# Mutating a helical minibinder against a winged helix-turn-helix domain

The surface covered by the binder was an arginine-rich patch of helices and loops on a winged helix-turn-helix domain-containing protein from Dokdonella. The binder, a 69-residue minibinder, laid two helices across it.

Target sequence: MRSPITYLFDDFRLDRSARELRRDGVPVTVPTRVFDCLLYLIENRERAVGRDELVAALWGRVDVSDAQLGQIVLRARRAIGDDGNDQRYIRTMPKFGYRWLA

Starting binder sequence: HLEELREEYREIREENDRLLAFYAENYDSLSPETRRLVDERMDEADELMDKIYAEIRAEARAEAARAAQ

The predicted pose of the binder on its target:
């Protein structure tokens, strides 16, 4: 069938086909929308992803508050141990959106 | 009926946004158990808003269809 696609960073594995995040081989449980956030940013890592683009990708609608988006990104960061001060994996692009840096 | 659905959506979002603001401000001081419970509450709100939004979309289409007749 299709070959699995797995993204590797630090001690994490994100498996697109299985829709699974693992750290050191141990599953990290995240809600579907948090997983989709990680996946979307990783798959678009070559560019910044605008706020409206990310909202549409994650919710399929525009009537989503900044607080809702911010919380999904916060949970995505915490799921992968992304220190808010360094923003090692998910960088906030002020007034625009977010970018995957790993 | 449509306006009632839209008002319900906004009320849930506003209440959830207050919870999100509290959570963001206090995250580091909360126990792991409390964090899990807040995460669950926010997930429930997110799912409910998705459901109501789908109802808003369906009702808006139905109203447009009736008006076109």
């Amino acid at each position: 069938m299709r070959s699995p696609i797995t993204y590797l960073f630090d001690d994490f594995r994100l498996d697109r086909s299985a829709r699974e995040l693992r750290r050191d081989g141990v599953p990290v449980t995240v809600p579907t929308r948090v997983f989709d956030c990680l996946l979307y940013l990783i798959e678009n890592r070559e560019r910044a992803v605008g706020r409206d683009e990310l909202v549409a990708a994650l919710w399929g609608r525009v009537d989503v508050s900044d607080a809702q988006l911010g919380q999904i990104v916060l949970r995505a960061r915490r799921a992968i141990g992304d220190d808010g001060n360094d923003q090692r994996y998910i960088r906030t692009m002020p007034k625009f959106g977010y970018r995957w840096l790993a | 009926h449509l306006e009632e659905l839209r008002e319900e959506y906004r009320e849930i979002r506003e209440e959830n946004d207050r919870l999100l603001a509290f959570y963001a401000e206090n995250y580091d001081s909360l126990s792991p158990e409390t964090r899990r419970l807040v995460d669950e509450r926010m997930d429930e709100a997110d799912e409910l808003m998705d459901k109501i939004y789908a109802e808003i979309r369906a009702e808006a289409r139905a109203e447009a269809a009736r008006a076109a007749q």

Every structure and binding outcome here was computed, and none was measured.

At the start, the binder's first helix ran from the target's Arg61 and Asp63, past Ala67 and Gln71, to Arg78. The second presented aspartates to the target's Arg33, Arg61 and Arg75. Each trial mutated the incumbent, the best binder so far, and its mutations were carried forward only if it beat that design.

## Trial 1: tyrosine 9 to glutamine, tyrosine 27 to glutamine

Honestly, the Gln9/Gln27 mutant looked like a large step backward in predicted binding. Tyr9 had packed against the target's Arg61 and Asp63, hydrogen bonding to the arginine and to the aspartate's backbone, while Tyr27 had rested on Arg78. The glutamines only grazed the target, Gln9 at Asp63 and Gln27 at Leu74. Aromatic rings offer arginines a broad, flat surface, and losing that at both ends probably mattered.

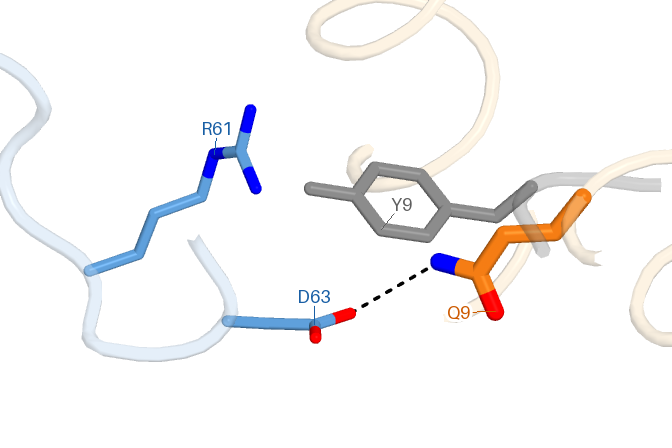
Tyrosine 9 to glutamine beside target Arg61 and Asp63, with the old side chain gray, the new one orange and target residues blue. The close-ups each come from a single predicted structure, whose polar contacts are dashed; the text follows the consensus of the predictions, so the two can differ.

## Trial 2: tyrosine 9 to asparagine, tyrosine 23 to aspartate

Bottom line on Asn9 with Asp23: much poorer predicted binding. Tyr9 had held the target's Arg61 and Asp63, and Tyr23 had lain against Gln71. The mutant could not be placed reliably, so its contacts were unknown, though short polar side chains seemed unlikely to replace those rings.

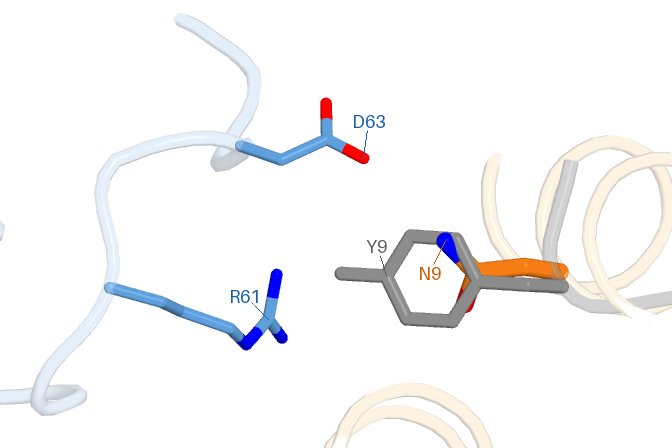
Tyrosine 9 to asparagine, with target Arg61 and Asp63.

## Trial 3: leucine 20 to asparagine, aspartate 28 to leucine

The thing to know about Asn20 with Leu28 was that the pair weakened the predicted interaction. Asn20 kept leucine's contacts with the target's Ala67 and Gln71 and added a hydrogen bond to the Ala67 backbone. Neither residue at 28 made steady contact. Burying an amide costs favorable interactions with water, which the new bond may not have repaid.

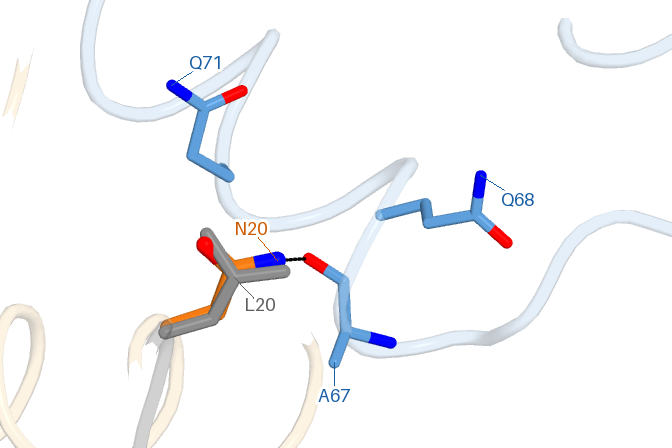
Leucine 20 to asparagine, with target Ala67, Gln68 and Gln71.

## Trial 4: tyrosine 27 to histidine, methionine 49 to isoleucine

Honestly, the His27/Ile49 mutant looked like a major setback in the prediction. His27 met the target's Leu74 instead of Arg78. Met49 had packed against the target's Gln68, whereas Ile49 merely brushed it and Arg61. Both replacements had less reach, and new hydrogen bonds elsewhere evidently did not compensate.

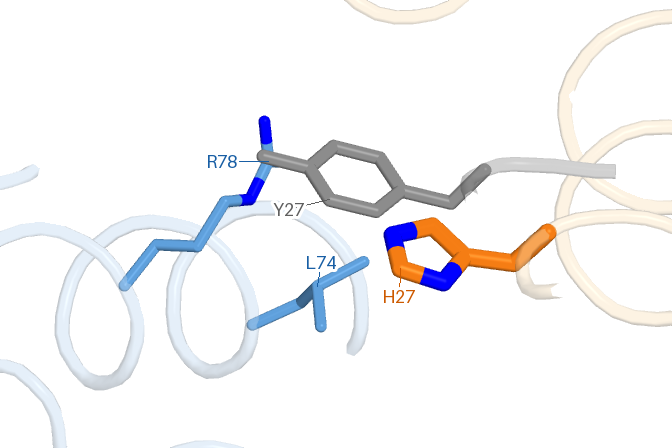
Tyrosine 27 to histidine, with target Leu74 and Arg78.

## Trial 5: tyrosine 27 to phenylalanine, aspartate 28 to asparagine, tyrosine 53 to proline

Bottom line on Phe27, Asn28 and Pro53: far poorer computed binding. The tyrosines had rested on the target's Arg78 and Arg61, respectively, while Asp28 had no stable partner. No trustworthy complex emerged. Proline disrupts helical hydrogen bonding, making Pro53 a plausible cause, although its effect was not isolated.

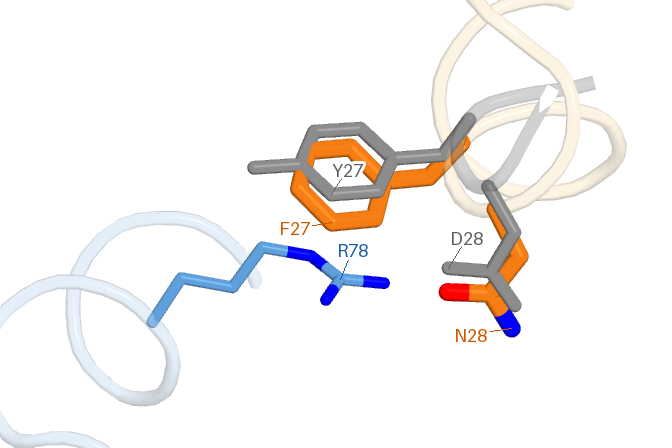
Tyrosine 27 to phenylalanine and aspartate 28 to asparagine, laid onto the earlier design's pose, with target Arg78.

## Trial 6: leucine 20 to alanine, aspartate 39 to histidine, aspartate 43 to methionine

The thing to know about Ala20, His39 and Met43 was that together they greatly weakened the modelled interaction. Leu20 had covered the target's Ala67 and Gln71, and both aspartates had formed salt bridges with Arg75. The mutant's placement was uncertain, perhaps because it gave up nonpolar bulk and complementary charge at once.

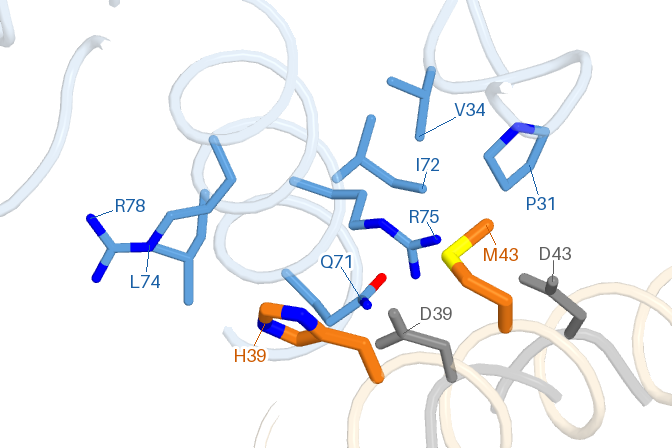
Aspartate 43 to methionine and aspartate 39 to histidine, with target residues including Pro31, Gln71, Arg75 and Arg78.

## Trial 7: aspartate 17 to serine, tyrosine 27 to valine

Honestly, the Ser17/Val27 mutant looked like a step backward in predicted binding. Ser17 preserved the hydrogen bond to the target's Ser65 but lost the packing on Ala67. Val27 had no lasting contact. The target's Arg78 instead bonded to the binder's Tyr23 and Asp39, which apparently did not make up for the smaller side chains.

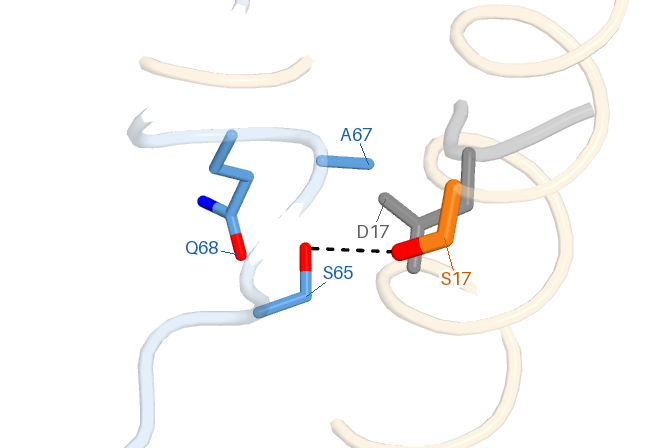
Aspartate 17 to serine, with target Ser65, Ala67 and Gln68.

## Trial 8: leucine 20 to isoleucine, alanine 24 to methionine

Bottom line on Ile20 with Met24: improved predicted binding, and a new incumbent. Ile20 retained the target's Ala67 and Gln71 and also touched Gln68. Where Ala24 had made no steady contact, Met24 reached the target's Leu74, and the binder's Met42 gained packing on Arg75. Fuller nonpolar coverage of this target helix was a likely explanation, with the credit belonging to the pair.

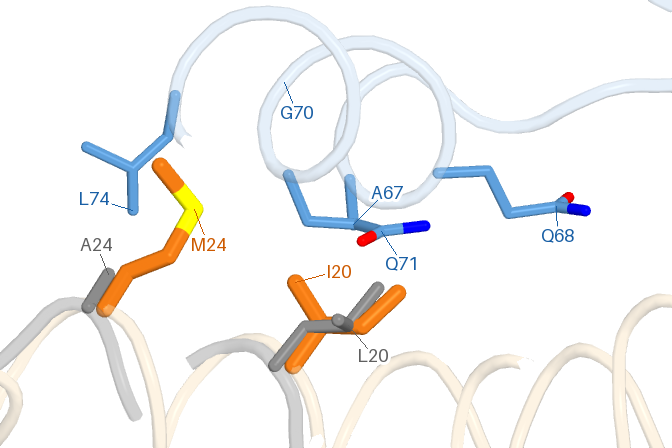
Leucine 20 to isoleucine and alanine 24 to methionine, with target Ala67, Gln68, Gly70, Gln71 and Leu74.

## Trial 9: aspartate 39 to phenylalanine, tyrosine 53 to serine

The thing to know about Phe39 with Ser53 was that they weakened the computed interaction. Phe39 still lay against the target's Arg75 but could not form aspartate's salt bridge. Ser53 still touched the target's Arg61, with much less surface to offer than tyrosine. Either loss could have contributed.

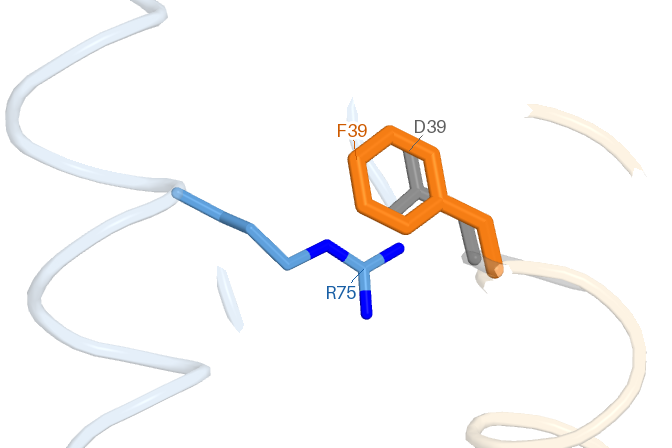
Aspartate 39 to phenylalanine, with target Arg75.

## Trial 10: tyrosine 27 to tryptophan, arginine 36 to alanine, aspartate 39 to glutamate

Honestly, the Trp27/Ala36/Glu39 mutant looked like an improvement in predicted binding, and it became the incumbent. Trp27 set a larger ring system against the target's Arg78. Glu39 touched Arg75, though without the former salt bridge, and the binder's Asn16 and Asp46 gained hydrogen bonds to the target's Gln68. Position 36 made no steady contact before or after, but removing a positive charge may have suited this arginine-rich surface.

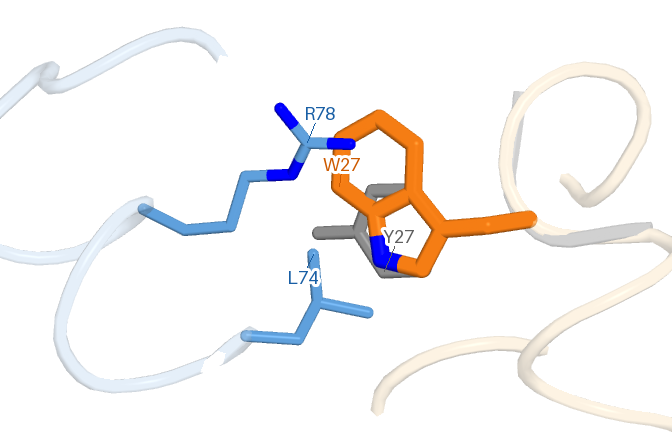
Tyrosine 27 to tryptophan, with target Leu74 and Arg78.

## Trial 11: asparagine 16 to aspartate, aspartate 43 to arginine, tyrosine 53 to lysine

Bottom line on Asp16, Arg43 and Lys53: sharply poorer predicted binding, with no dependable pose. Asn16 had hydrogen bonded to the target's Gln68, Asp43 had paired with Arg75, and Tyr53 had rested on Arg61. Placing positive charges opposite those arginines probably introduced repulsion.

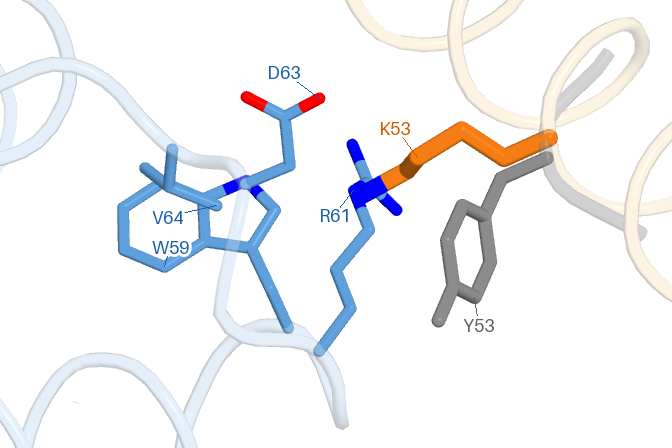
Tyrosine 53 to lysine, laid onto the earlier design's pose, with target Trp59, Arg61, Asp63 and Val64.

## Trial 12: glutamate 39 to tyrosine, aspartate 50 to glutamate

The thing to know about Tyr39 with Glu50 was that they severely weakened the predicted interaction. Tyr39 stayed against the target's Arg75 and hydrogen bonded to Arg78, but carried no charge. Asp50 had bridged the target's Arg33 and Arg61, while Glu50 held only Arg33, suggesting that length mattered as well as charge. The hydrogen bonds from Asn16 and Asp46 to the target's Gln68 also disappeared.

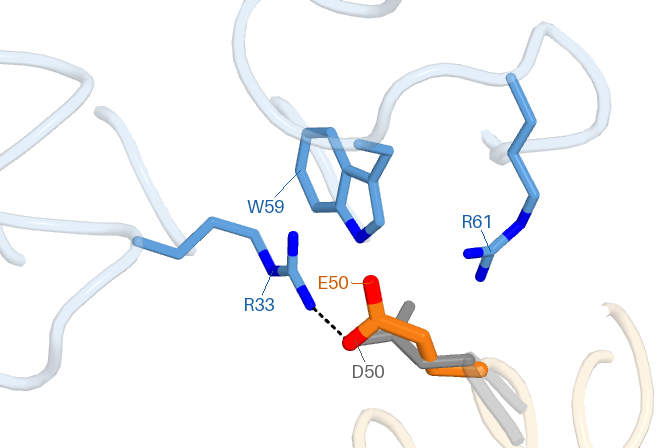
Aspartate 50 to glutamate, with target Arg33, Trp59 and Arg61.

## Trial 13: tyrosine 9 to phenylalanine, glutamate 63 to leucine

Honestly, the Phe9/Leu63 mutant looked like a wash in the prediction, so the incumbent stayed. Phe9 lost tyrosine's hydrogen bonds but still packed on the target's Arg61 and Asp63. The binder's own position 63 had no steady contact either way. The ring at 9 therefore seemed more important than its hydroxyl.

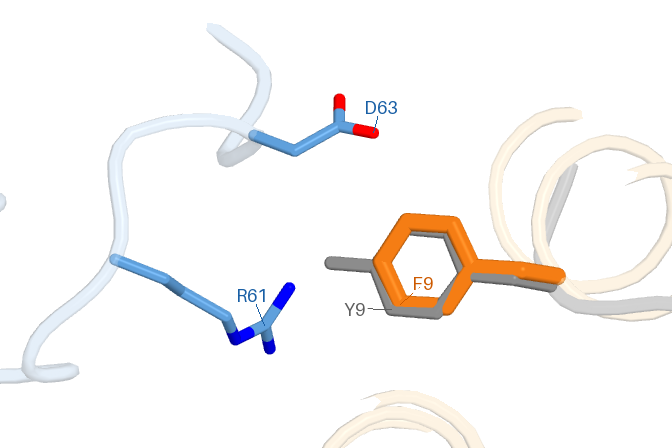
Tyrosine 9 to phenylalanine, with target Arg61 and Asp63.

## Trial 14: tyrosine 9 to phenylalanine, arginine 13 to glutamine

Bottom line on Phe9 with Gln13: predicted binding essentially unaffected, and neither mutation was kept. Phe9 again preserved the packing without the hydrogen bonds. Gln13 exchanged arginine's salt bridge with the target's Asp63 for a hydrogen bond to that residue's backbone, suggesting that this charge pair was replaceable.

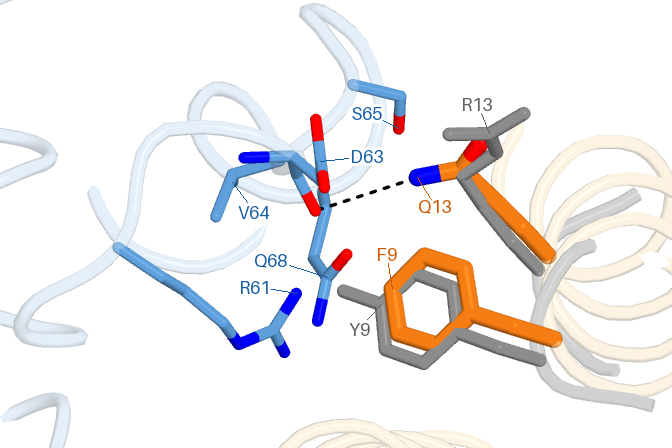
Tyrosine 9 to phenylalanine and arginine 13 to glutamine, with target Arg61, Asp63, Val64, Ser65 and Gln68.

## Trial 15: tyrosine 9 to glutamate, glutamate 39 to tryptophan

The thing to know about Glu9 with Trp39 was that they weakened the modelled interaction drastically. Glu9 lost the target's Arg61 and only skimmed the like-charged Asp63, whose salt bridge to the binder's Arg13 vanished. Trp39 extended its packing from the target's Arg75 to Arg78, but that apparently could not offset losing a ring at 9 and a charge at 39.

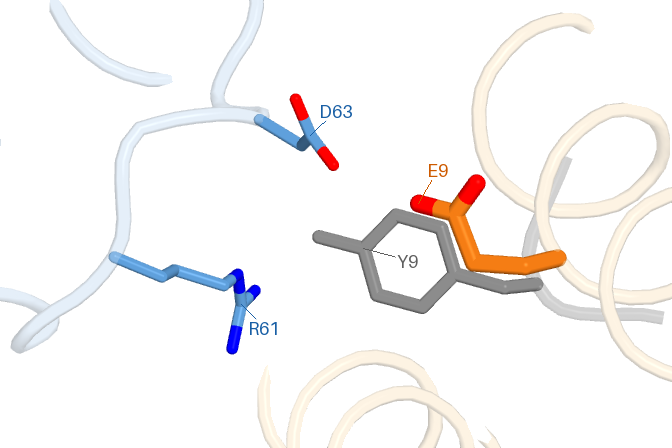
Tyrosine 9 to glutamate, with target Arg61 and Asp63.

## Trial 16: aspartate 28 to arginine, arginine 35 to valine

Honestly, the Arg28/Val35 mutant looked like an improvement in computed binding, and it replaced the incumbent. Neither original residue had made steady contact. Arg28 reached the backbone of the target's Asp83 with a hydrogen bond, while Val35 lightly touched Arg78. The binder's Trp27 gained packing on the target's Leu74 and Asp83, and Tyr23 hydrogen bonded to Arg78. Moving positive charge away from that arginine and toward an acidic loop residue may have helped this end settle.

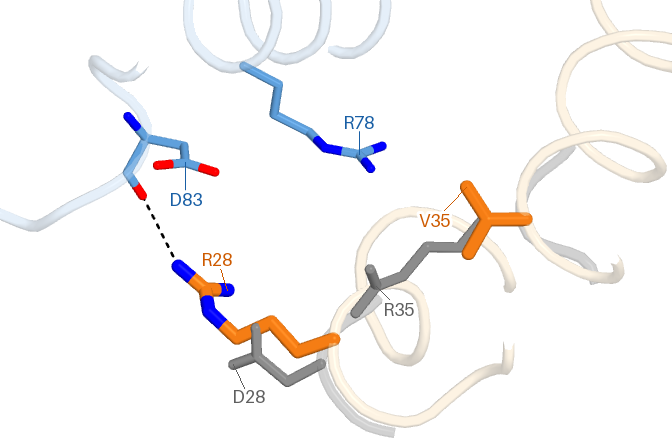
Aspartate 28 to arginine and arginine 35 to valine, with target Arg78 and Asp83.

## Trial 17: glutamate 39 to tyrosine, tyrosine 53 to glutamate

Bottom line on Tyr39 with Glu53: poorer predicted binding. In this incumbent, Glu39 formed salt bridges with the target's Arg75 and Arg78. Tyr39 offered only packing on the former and a hydrogen bond to the latter, probably a poor exchange. Glu53 touched the target's Arg61 without forming a salt bridge, and hydrogen bonds to Gln68 and Asp83 were lost elsewhere.

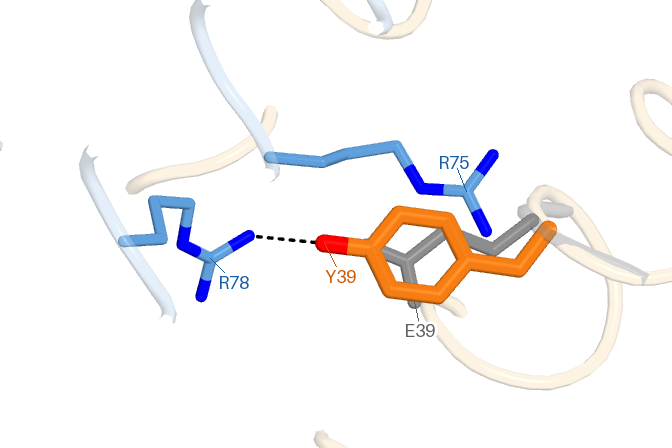
Glutamate 39 to tyrosine, with target Arg75 and Arg78.

## Trial 18: aspartate 17 to proline, tyrosine 53 to phenylalanine

The thing to know about Pro17 with Phe53 was that they weakened the predicted interaction. Pro17 lost aspartate's hydrogen bond to the target's Ser65 and its packing on Ala67, and may have strained the helix. Phe53 remained against the target's Arg61, making the proline the likelier cause.

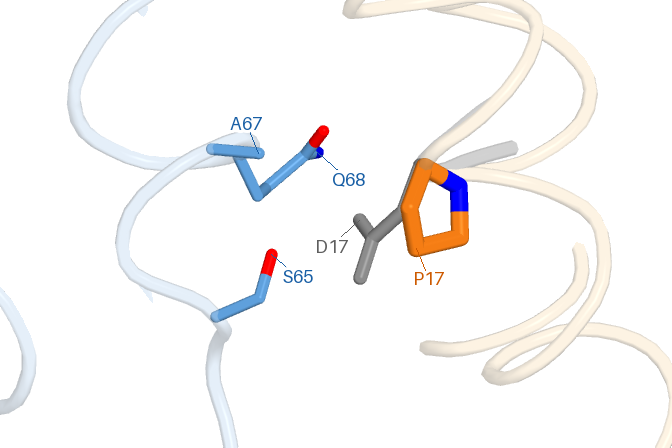
Aspartate 17 to proline, with target Ser65, Ala67 and Gln68.

## Trial 19: methionine 24 to serine, methionine 42 to leucine, aspartate 43 to serine

Honestly, the Ser24/Leu42/Ser43 mutant looked like a step backward in predicted binding. Met24 had covered the target's Gln71 and Leu74, whereas Ser24 hardly reached Leu74. Leu42 kept the contact with Gln71. Ser43 replaced a salt bridge to the target's Arg75 with a hydrogen bond, and Glu39 lost its bridge to that arginine too. Thinner packing and weaker charge pairing were both plausible causes.

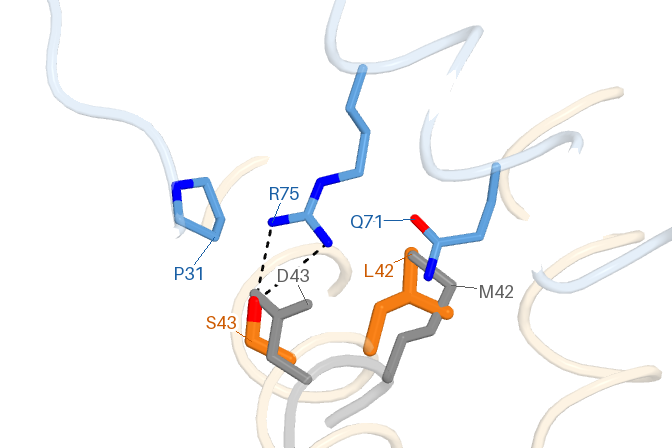
Aspartate 43 to serine and methionine 42 to leucine, with target Pro31, Gln71 and Arg75.

## What the target wanted from a binder

The best design came from trial 16 and carried Ile20, Met24, Trp27, Arg28, Val35, Ala36 and Glu39. Its interface was modelled confidently, and its predicted binding was far better than the starting design's.

Final binder sequence: HLEELREEYREIREENDRLIAFYMENWRSLSPETVALVEERMDEADELMDKIYAEIRAEARAEAARAAQ

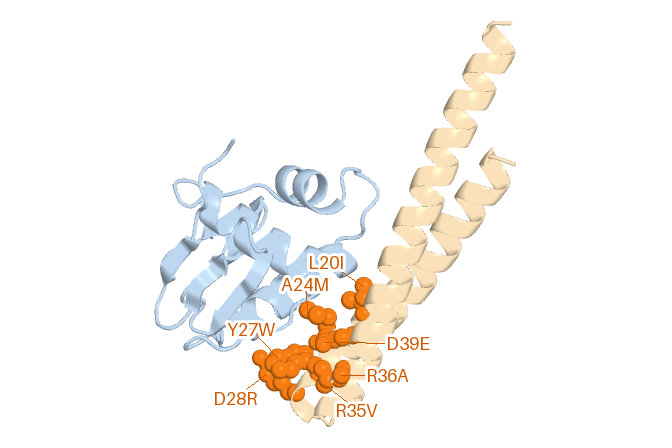
The final complex, with the target pale blue, the binder pale orange and side chains that differ from the start as orange spheres.

Because mutations came in groups, preferences at single positions remained inferences. On the first helix, the predictions favored an aromatic ring at 9, tyrosine or phenylalanine, against the target's Arg61 and Asp63. Nonpolar Ile20 and Met24 covered the target helix from Ala67 to Leu74, while Tyr23 and Trp27 engaged Leu74 and Arg78. Asn16, Asp17 and Arg28 supplied hydrogen bonds to the target's Gln68, Ser65 and Asp83 backbone, respectively.

On the second helix, the predictions favored acids facing the target's arginines: Glu39 for Arg75 and Arg78, Asp43 for Arg75, Asp46 for Arg33, and the short Asp50 between Arg33 and Arg61. Met42 and Tyr53 added packing on the target's Gln71 and Arg61, and small neutral residues appeared suitable at 35 and 36.

The predictions disfavored designs with prolines in the helices, positive charges facing the target's arginines, rings in place of the acid at 39, or small or polar replacements for the packing residues at 9, 20, 24 and 27.